The target is the small ribosomal subunit protein uS10 from Helicobacter hepaticus: MERIRLRLKAYDHRVLDRSVASIVEAVKRTGSEIRGPVPLPTKKKRYTVLRSPHINKDSREQFEIRVHHRIIDIMSATPDTVDSLMKLDLAPEVDVEVMSMSK

The starting binder is a nanobody, numbered sequentially along its chain: QVQLVESGGGVVQPGRSLRLSCAASGSISSISVMGWYRQAPGKQRELVASISISDGSTNYADSVKGRFTISRDNSKNTMYLQMNSLKPEDTAVYYCYAIAFNPGSSSRWRLGTYWGQGTQVTVSS

Predicted starting complex, target first:
Amino acid sequence: MERIRLRLKAYDHRVLDRSVASIVEAVKRTGSEIRGPVPLPTKKKRYTVLRSPHINKDSREQFEIRVHHRIIDIMSATPDTVDSLMKLDLAPEVDVEVMSMSK
Amino acid sequence: QVQLVESGGGVVQPGRSLRLSCAASGSISSISVMGWYRQAPGKQRELVASISISDGSTNYADSVKGRFTISRDNSKNTMYLQMNSLKPEDTAVYYCYAIAFNPGSSSRWRLGTYWGQGTQVTVSS
């Protein structure tokens, strides 16, 4: 079965989930079947910076940036499905990666 | 980047058959789904049938199940719609479509929809 996989990423999980809900609703209105959304493990990036221009190990700080992920599969997409997706006003901070998946 | 050309439409009596063809050219390796829509005068377009390029799985509107068969000849890049037991309510312009993954698209979705010009099918006594 041919499917189109959407991988959505954002730093703000609330914006991400709102965007996912919009996508699901739009696709369902066109009659296409959806699998997911499936949350993927949150990617965490840790950074160590010096608080001072002097090299002083006691002044080091760590910061964590979380990247949230969701996967949605659209089964048997139609032109109406693509039209509905293109009309969505998704928040620009949500990154959408589109893949064509066989099987 | 994908061009679609339909053929095979015409005027037929109820109960008869027609076979529509849709030839694809251009960037055809990026096509993931092909199919047919139809639009009767004054009505919204509706999905008739679709076929997945990767595994050949098919989908049909309830109104045409058992009467219409979609198929594809990979060697000729041509999709077919065999329409049997035609009824007056099947009268419409039939459009071939393709959905392609297009990484160069200006859309953030990187998908494209391509349409043929349409072929008229008229089922009338």
């Amino acid at each position: 079965m041919e499917r189109i996989r959407l991988r959505l990423k954002a730093y703000d999980h609330r914006v991400l989930d709102r965007s996912v809900a919009s996508i699901v609703e739009a696709v369902k209105r066109t009659g296409s079947e959806i699998r997911g959304p499936v949350p993927l493990p949150t990617k965490k990036k840790r950074y160590t910076v010096l608080r001072s221009p002097h090299i002083n190990k006691d002044s080091r700080e760590q910061f964590e940036i979380r990247v949230h992920h969701r996967i949605i599969d659209i089964m048997s997409a139609t032109p109406d499905t693509v039209d509905s997706l293109m009309k969505l006003d998704l928040a620009p901070e949500v990154d959408v990666e589109v893949m064509s998946m066989s099987k | 980047q994908v061009q679609l050309v339909e053929s095979g439409g015409g005027v037929v009596q109820p109960g008869r058959s027609l076979r529509l063809s849709c030839a694809a050219s251009g960037s055809i390796s990026s096509i993931s789904v092909m199919g047919w829509y139809r639009q009767a005068p004054g009505k919204q377009r509706e999905l008739v049938a679709s076929i997945s390029i990767s595994d050949g799985s098919t989908n049909y509107a309830d109104s045409v199940k058992g009467r219409f068969t979609i198929s594809r000849d990979n060697s000729k890049n041509t999709m077919y719609l065999q329409m049997n037991s035609l009824k007056p309510e099947d009268t419409a312009v039939y459009y071939c479509y393709a959905i392609a993954f297009n990484p160069g698209s200006s859309s953030r979705w990187r998908l494209g929809t391509y349409w043929g010009q349409g072929t008229q099918v008229t089922v009338s006594s």

The site is a hydrophobic surface between the target's helices and strands, with polar edges. The nanobody's CDR3 puts W109 among target L6, I23, L85, M86, L90 and V96, while its Y37, Y97, I99, T113 and W115 gather around target P79. At the edges, CDR2 holds the target's M1 and E2, and framework R45 forms a salt bridge with target D80. All structures and binding effects here are computed, not measured. Each variant is built on and compared with the best so far, the working design.

Basically, D55Y/Y97V/I99P pushes predicted binding far downward. No reliable pose emerges. Binder D55 had hydrogen-bonded to the backbone of target M1, and Y97 and I99 had covered target P79, so any of the swaps could be responsible.

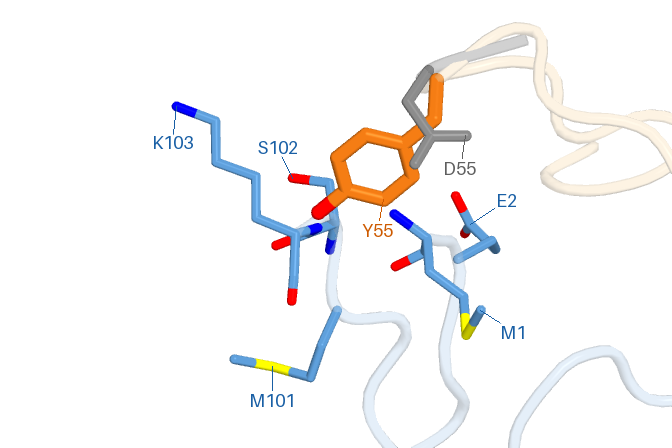
D55Y laid onto the earlier pose near target M1 and E2, with the old side chain gray, the new one orange and target residues blue. Each close-up shows one of several predicted models, with close polar atoms joined by dashes; a bond that most other predictions lack is treated as absent in the text.

I99K likely leaves the binder much looser, again without a dependable pose. The isoleucine lay against target A77, T78, P79 and V82, a largely nonpolar patch that probably cannot compensate for burying a charge.

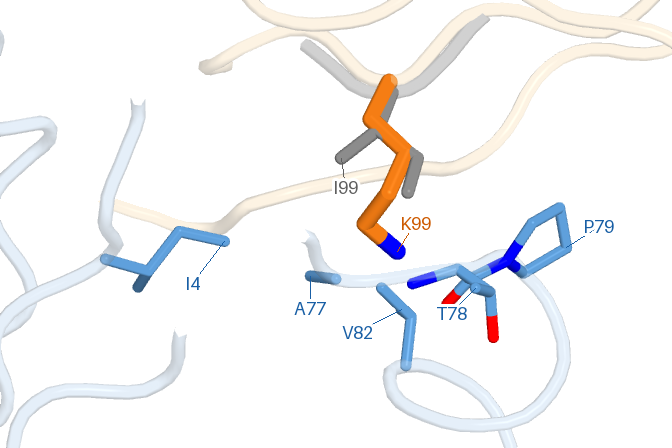
I99K on the earlier pose, with target I4, A77, T78, P79 and V82.

With S32K/S107T/L111D, the modelled complex seems more loosely bound. Its pose is uncertain. L111D is my suspect, since it puts a carboxylate where leucine met target I4, V82 and V98, but the swaps are not separated.

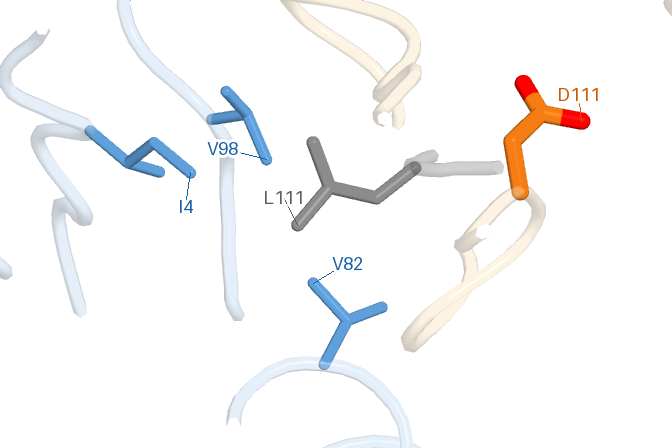
L111D beside target I4, V82 and V98.

For S32R/N102T/R110T, predicted engagement improves, and this becomes the working design. Binder R32 keeps the serine's contact with target E2 and reaches target S100, adding a hydrogen bond. Binder T102 makes no steady contact, T110 grazes target V98, and S57 gains a bond to the backbone of target M1. A long, positive side chain plausibly suits this edge, though the credit belongs to the set.

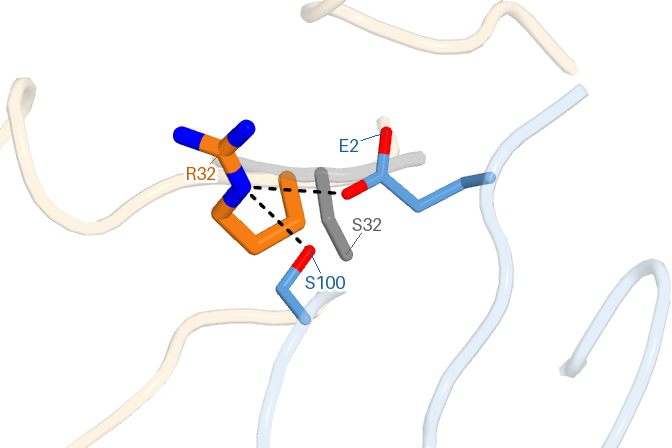
S32R with target E2 and S100.

Take S107T/W109F. It helps predicted binding, and both swaps carry forward. Binder F109 gives up the tryptophan's hydrogen bond to the backbone of target L85, but keeps its hydrophobic partners and adds target V98. Binder T107 settles against target M86, which the serine only brushed.

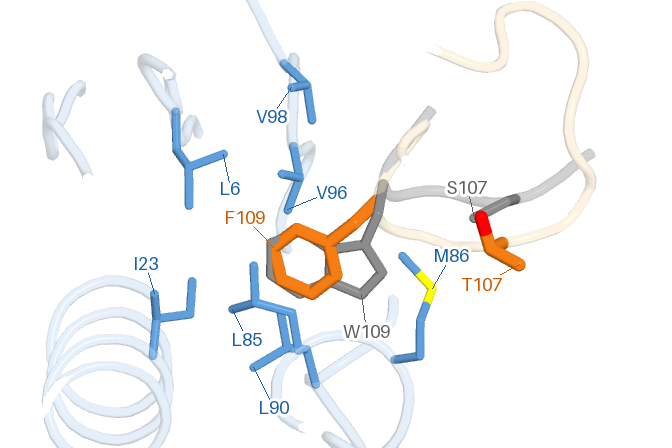
W109F and S107T with target L6, I23, L85, M86, L90, V96 and V98.

I53L/S54Y/Y97G sends predicted binding sharply down. The model finds no convincing pose. Binder I53 had hardly engaged the target, but the other swaps remove the hydroxyl bonded to target E2 and a ring lying on target P79, and either loss could matter.

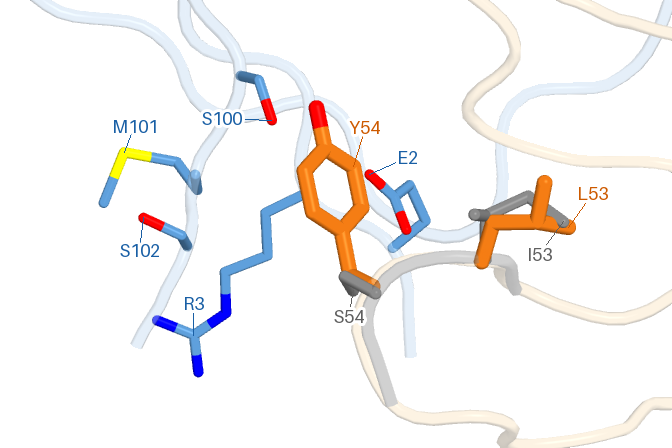
S54Y and I53L on the earlier pose, near target E2, R3 and S100 to S102.

I99M/G112A is likely much looser than the working design. Methionine still meets target A77, T78 and P79 but misses V82, and alanine loses the glycine's faint contact with that same valine. Binder Y37 also drops a hydrogen bond to target D80. Perhaps branched isoleucine fits better, or the added methyl disturbs the loop.

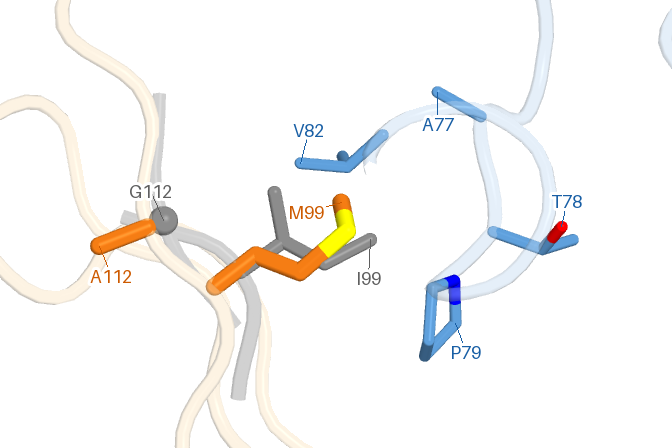
I99M and G112A with target A77, T78, P79 and V82.

With the reversal F109W, the predicted complex seems less tightly bound. Tryptophan recovers its bond to the backbone of target L85 but loses target V98, and binder T107 comes off target M86. This isolates position 109 and suggests that the smaller ring's fit is worth more than the hydrogen bond.

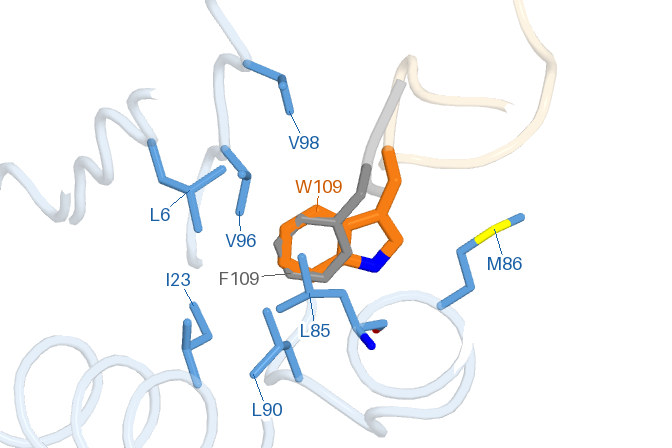
F109W among target L6, I23, L85, M86, L90, V96 and V98.

L111I reduces predicted engagement. Isoleucine keeps target I4 but trades V98 for V82, while binder S52 and S54 each lose some hold on target E2. Hydrophobicity hardly changes, so the position of the branch probably matters.

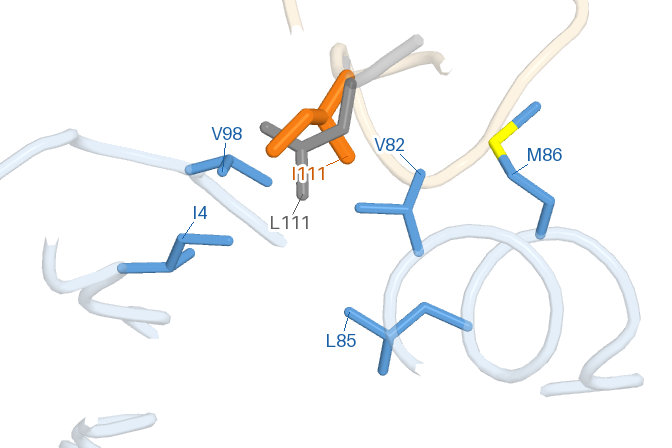
L111I with target I4, V82, L85, M86 and V98.

Now consider S54R/Y97K. It hurts predicted binding badly, and no trustworthy pose remains. Arginine might look a good partner for target E2, but it replaces a small serine already bonded there, while lysine puts a charge where a ring covered target P79.

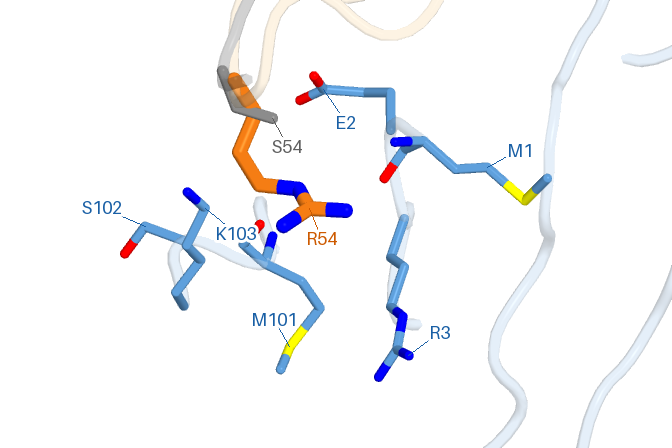
S54R on the earlier pose, near target M1 to R3 and M101 to K103.

F101L pushes predicted binding upward and joins the working design. Phenylalanine rested on target V98, M99 and S100, whereas leucine only skims V98 and S100. Binder R32 regains packing against target S100, and T107 eases off target M86. The smaller residue may make room for R32, but the contacts do not clearly explain the gain.

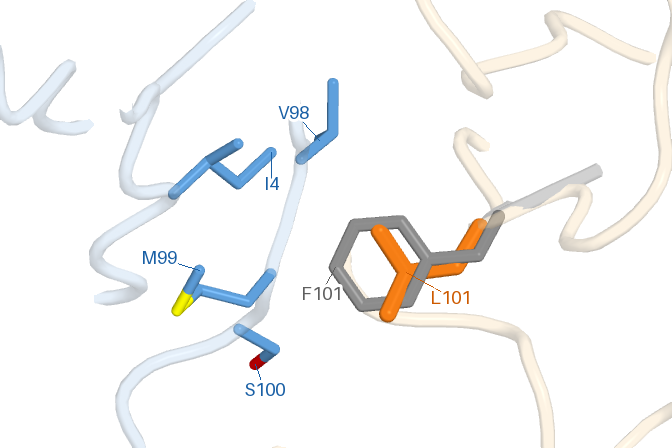
F101L with target I4, V98, M99 and S100.

T110R/T113S likely gives a far looser binder. Arginine loses the threonine's light touch on target V98. Serine keeps target P79, adds V82 and hydrogen-bonds to D83, yet binder Y37 loses its bond to target D80 and F109 loses target M86. The new contacts may come at the cost of the wider fit.

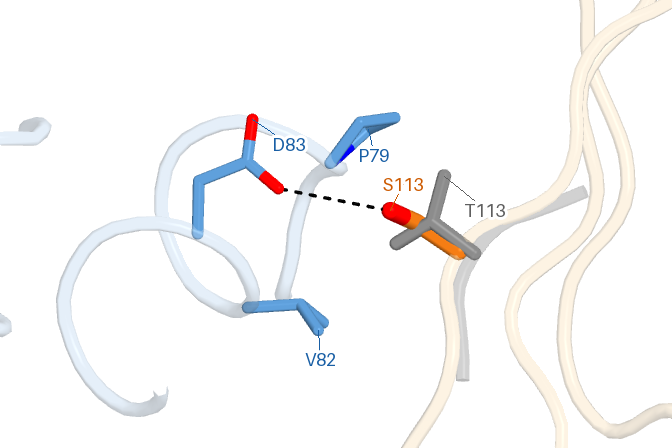
T113S with target P79, V82 and D83.

With I99W, the modelled complex seems far more loosely bound. It has no reliable pose. Tryptophan is hydrophobic, but presumably too large for the space isoleucine fills against target A77, T78, P79 and V82.

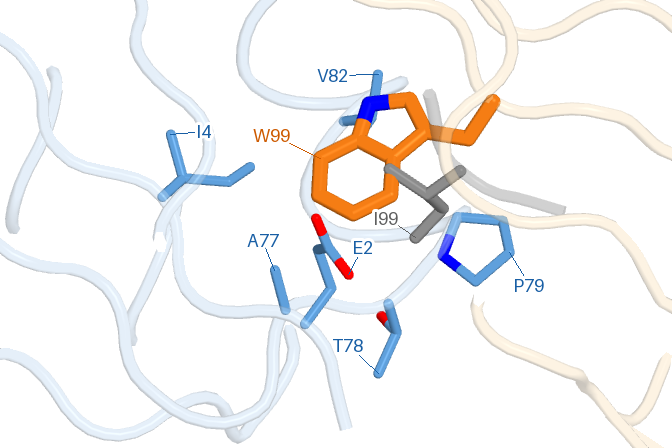
I99W on the earlier pose, with target E2, I4, A77, T78, P79 and V82.

S54Y on its own lowers predicted engagement. The serine bonded to target E2 through both backbone and side chain, and tyrosine does neither, lying against target S102 instead. Binder R32 and S52 also lose contacts at the target's N-terminus, suggesting that the local network depends on this serine.

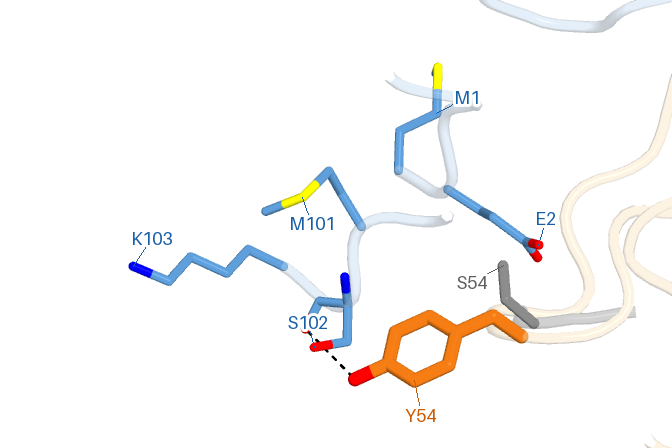
S54Y near target M1, E2 and M101 to K103.

As for S57T/T107I/F109S, it hurts predicted binding. Binder T57 keeps its backbone partner, target M1, and adds packing there. Serine at 109 leaves the hydrophobic pocket, and binder I107 takes up only target L85 and V96. Binder R108 exchanges its bonds to the backbone of target L90, A91 and V94 for one to M86. The loop appears to rearrange without replacing what the ring supplied.

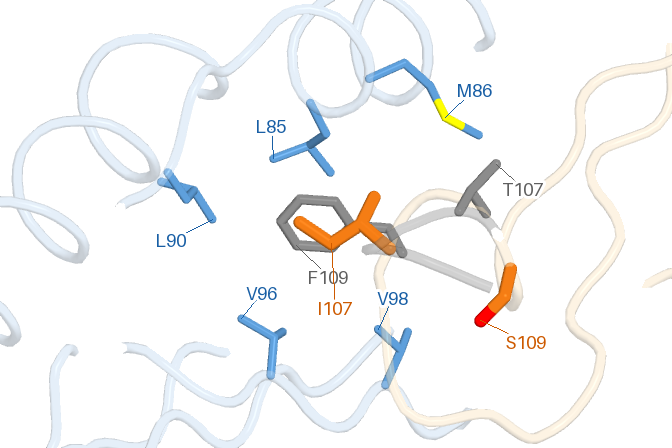
F109S and T107I, with the old binder laid onto the new pose, near target L85, M86, L90, V96 and V98.

S54Q moves predicted binding downward. Glutamine keeps the bond from its own backbone to target E2 but loses the side-chain bond. Binder S52 loosens its hold, and binder D55 bonds to the backbone of target E2 while bringing like charges close. Polarity alone does not seem to be enough here.

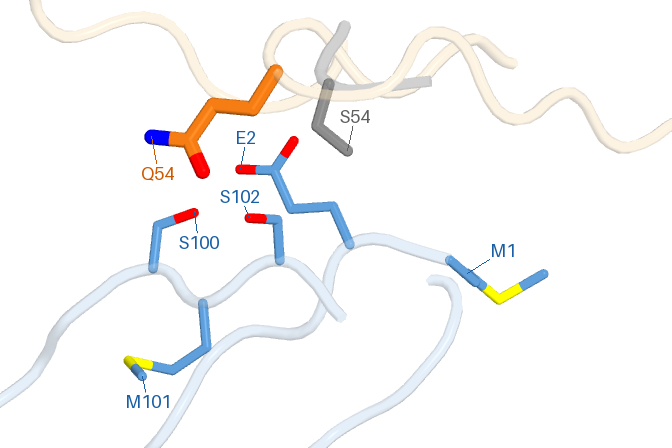
S54Q near target M1, E2 and S100 to S102.

I53V is likely on par with the working design, which stays as it is. Both side chains only graze target E2, so removing a carbon probably costs little.

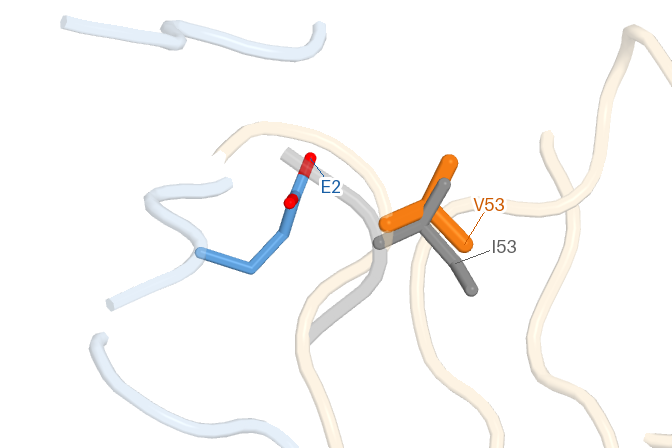
I53V beside target E2.

With R108H, the modelled complex seems more loosely bound. Histidine keeps the bonds to the backbone of target A91 and V94 and packs against L90 and V96, but loses the bond to L90. Arginine's reach and spread of donors probably suit this loop's carbonyls better.

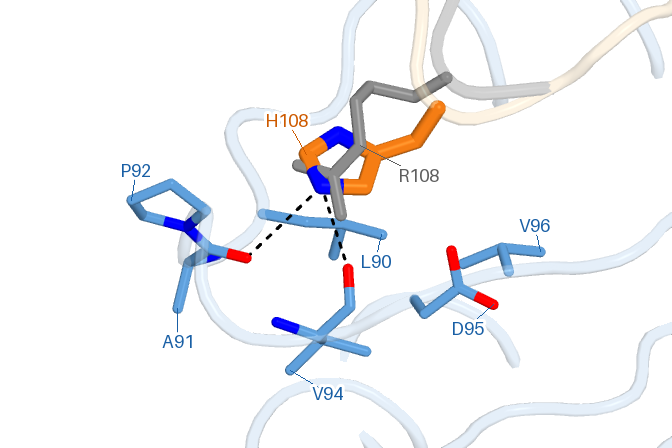
R108H with target L90, A91, P92 and V94 to V96.

S54D greatly reduces predicted engagement. Like tyrosine, aspartate abandons target E2 for target S102, and binder R32 and S52 lose the same contacts. Repulsion from E2 may add to the cost of losing the serine.

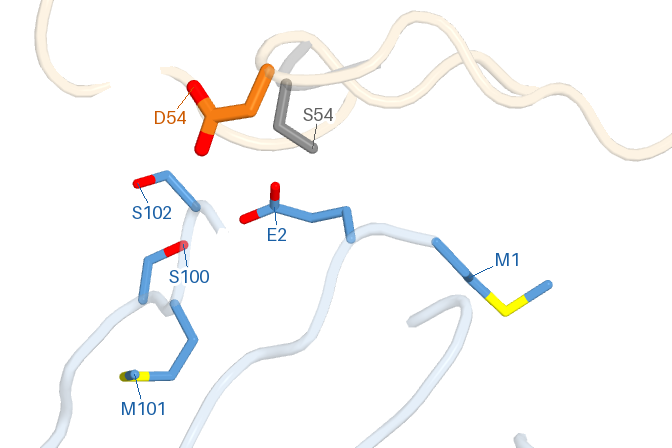
S54D near target M1, E2 and S100 to S102.

The best design overall carries S32R/F101L/N102T/S107T/W109F/R110T. It has a confidently modelled interface and is predicted to bind far better than the start.

Its sequence is: QVQLVESGGGVVQPGRSLRLSCAASGSISSIRVMGWYRQAPGKQRELVASISISDGSTNYADSVKGRFTISRDNSKNTMYLQMNSLKPEDTAVYYCYAIALTPGSSTRFTLGTYWGQGTQVTVSS

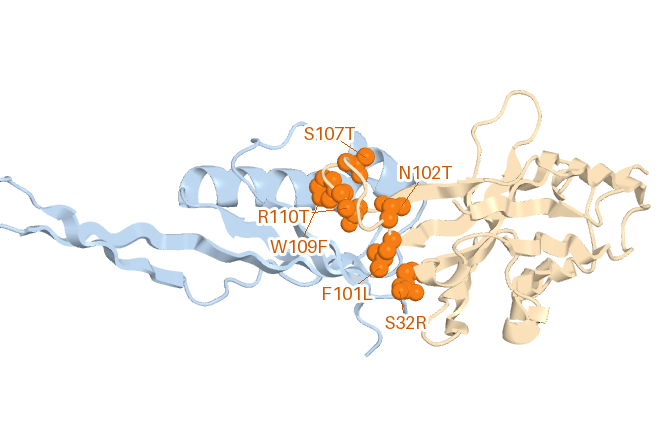
The whole final complex, target pale blue and binder pale orange, with side chains that differ from the start as orange spheres.

For this target, the predictions favor hydrophobic side chains of the right shape. Binder position 109 does better with phenylalanine than tryptophan in the pocket around target L6, I23, L85 and L90. Position 111 prefers leucine against target I4 and V98, and leucine beats phenylalanine at 101. Beside target P79, keep isoleucine at 99 and avoid charge or great bulk. Binder Y97 and T113 also look worth keeping, though they changed only alongside other swaps.

At the edges, the predictions favor well-placed hydrogen bonds: serine at binder position 54 for target E2, and arginine at 108 for the backbone of target L90, A91 and V94. Avoid larger or acidic residues at 54. Binder R32, reaching target E2 and S100, arrived in a favorable group, while binder Y37 and R45 hold target D80 but were never varied. Extra contacts are a poor guide when they displace these existing ones.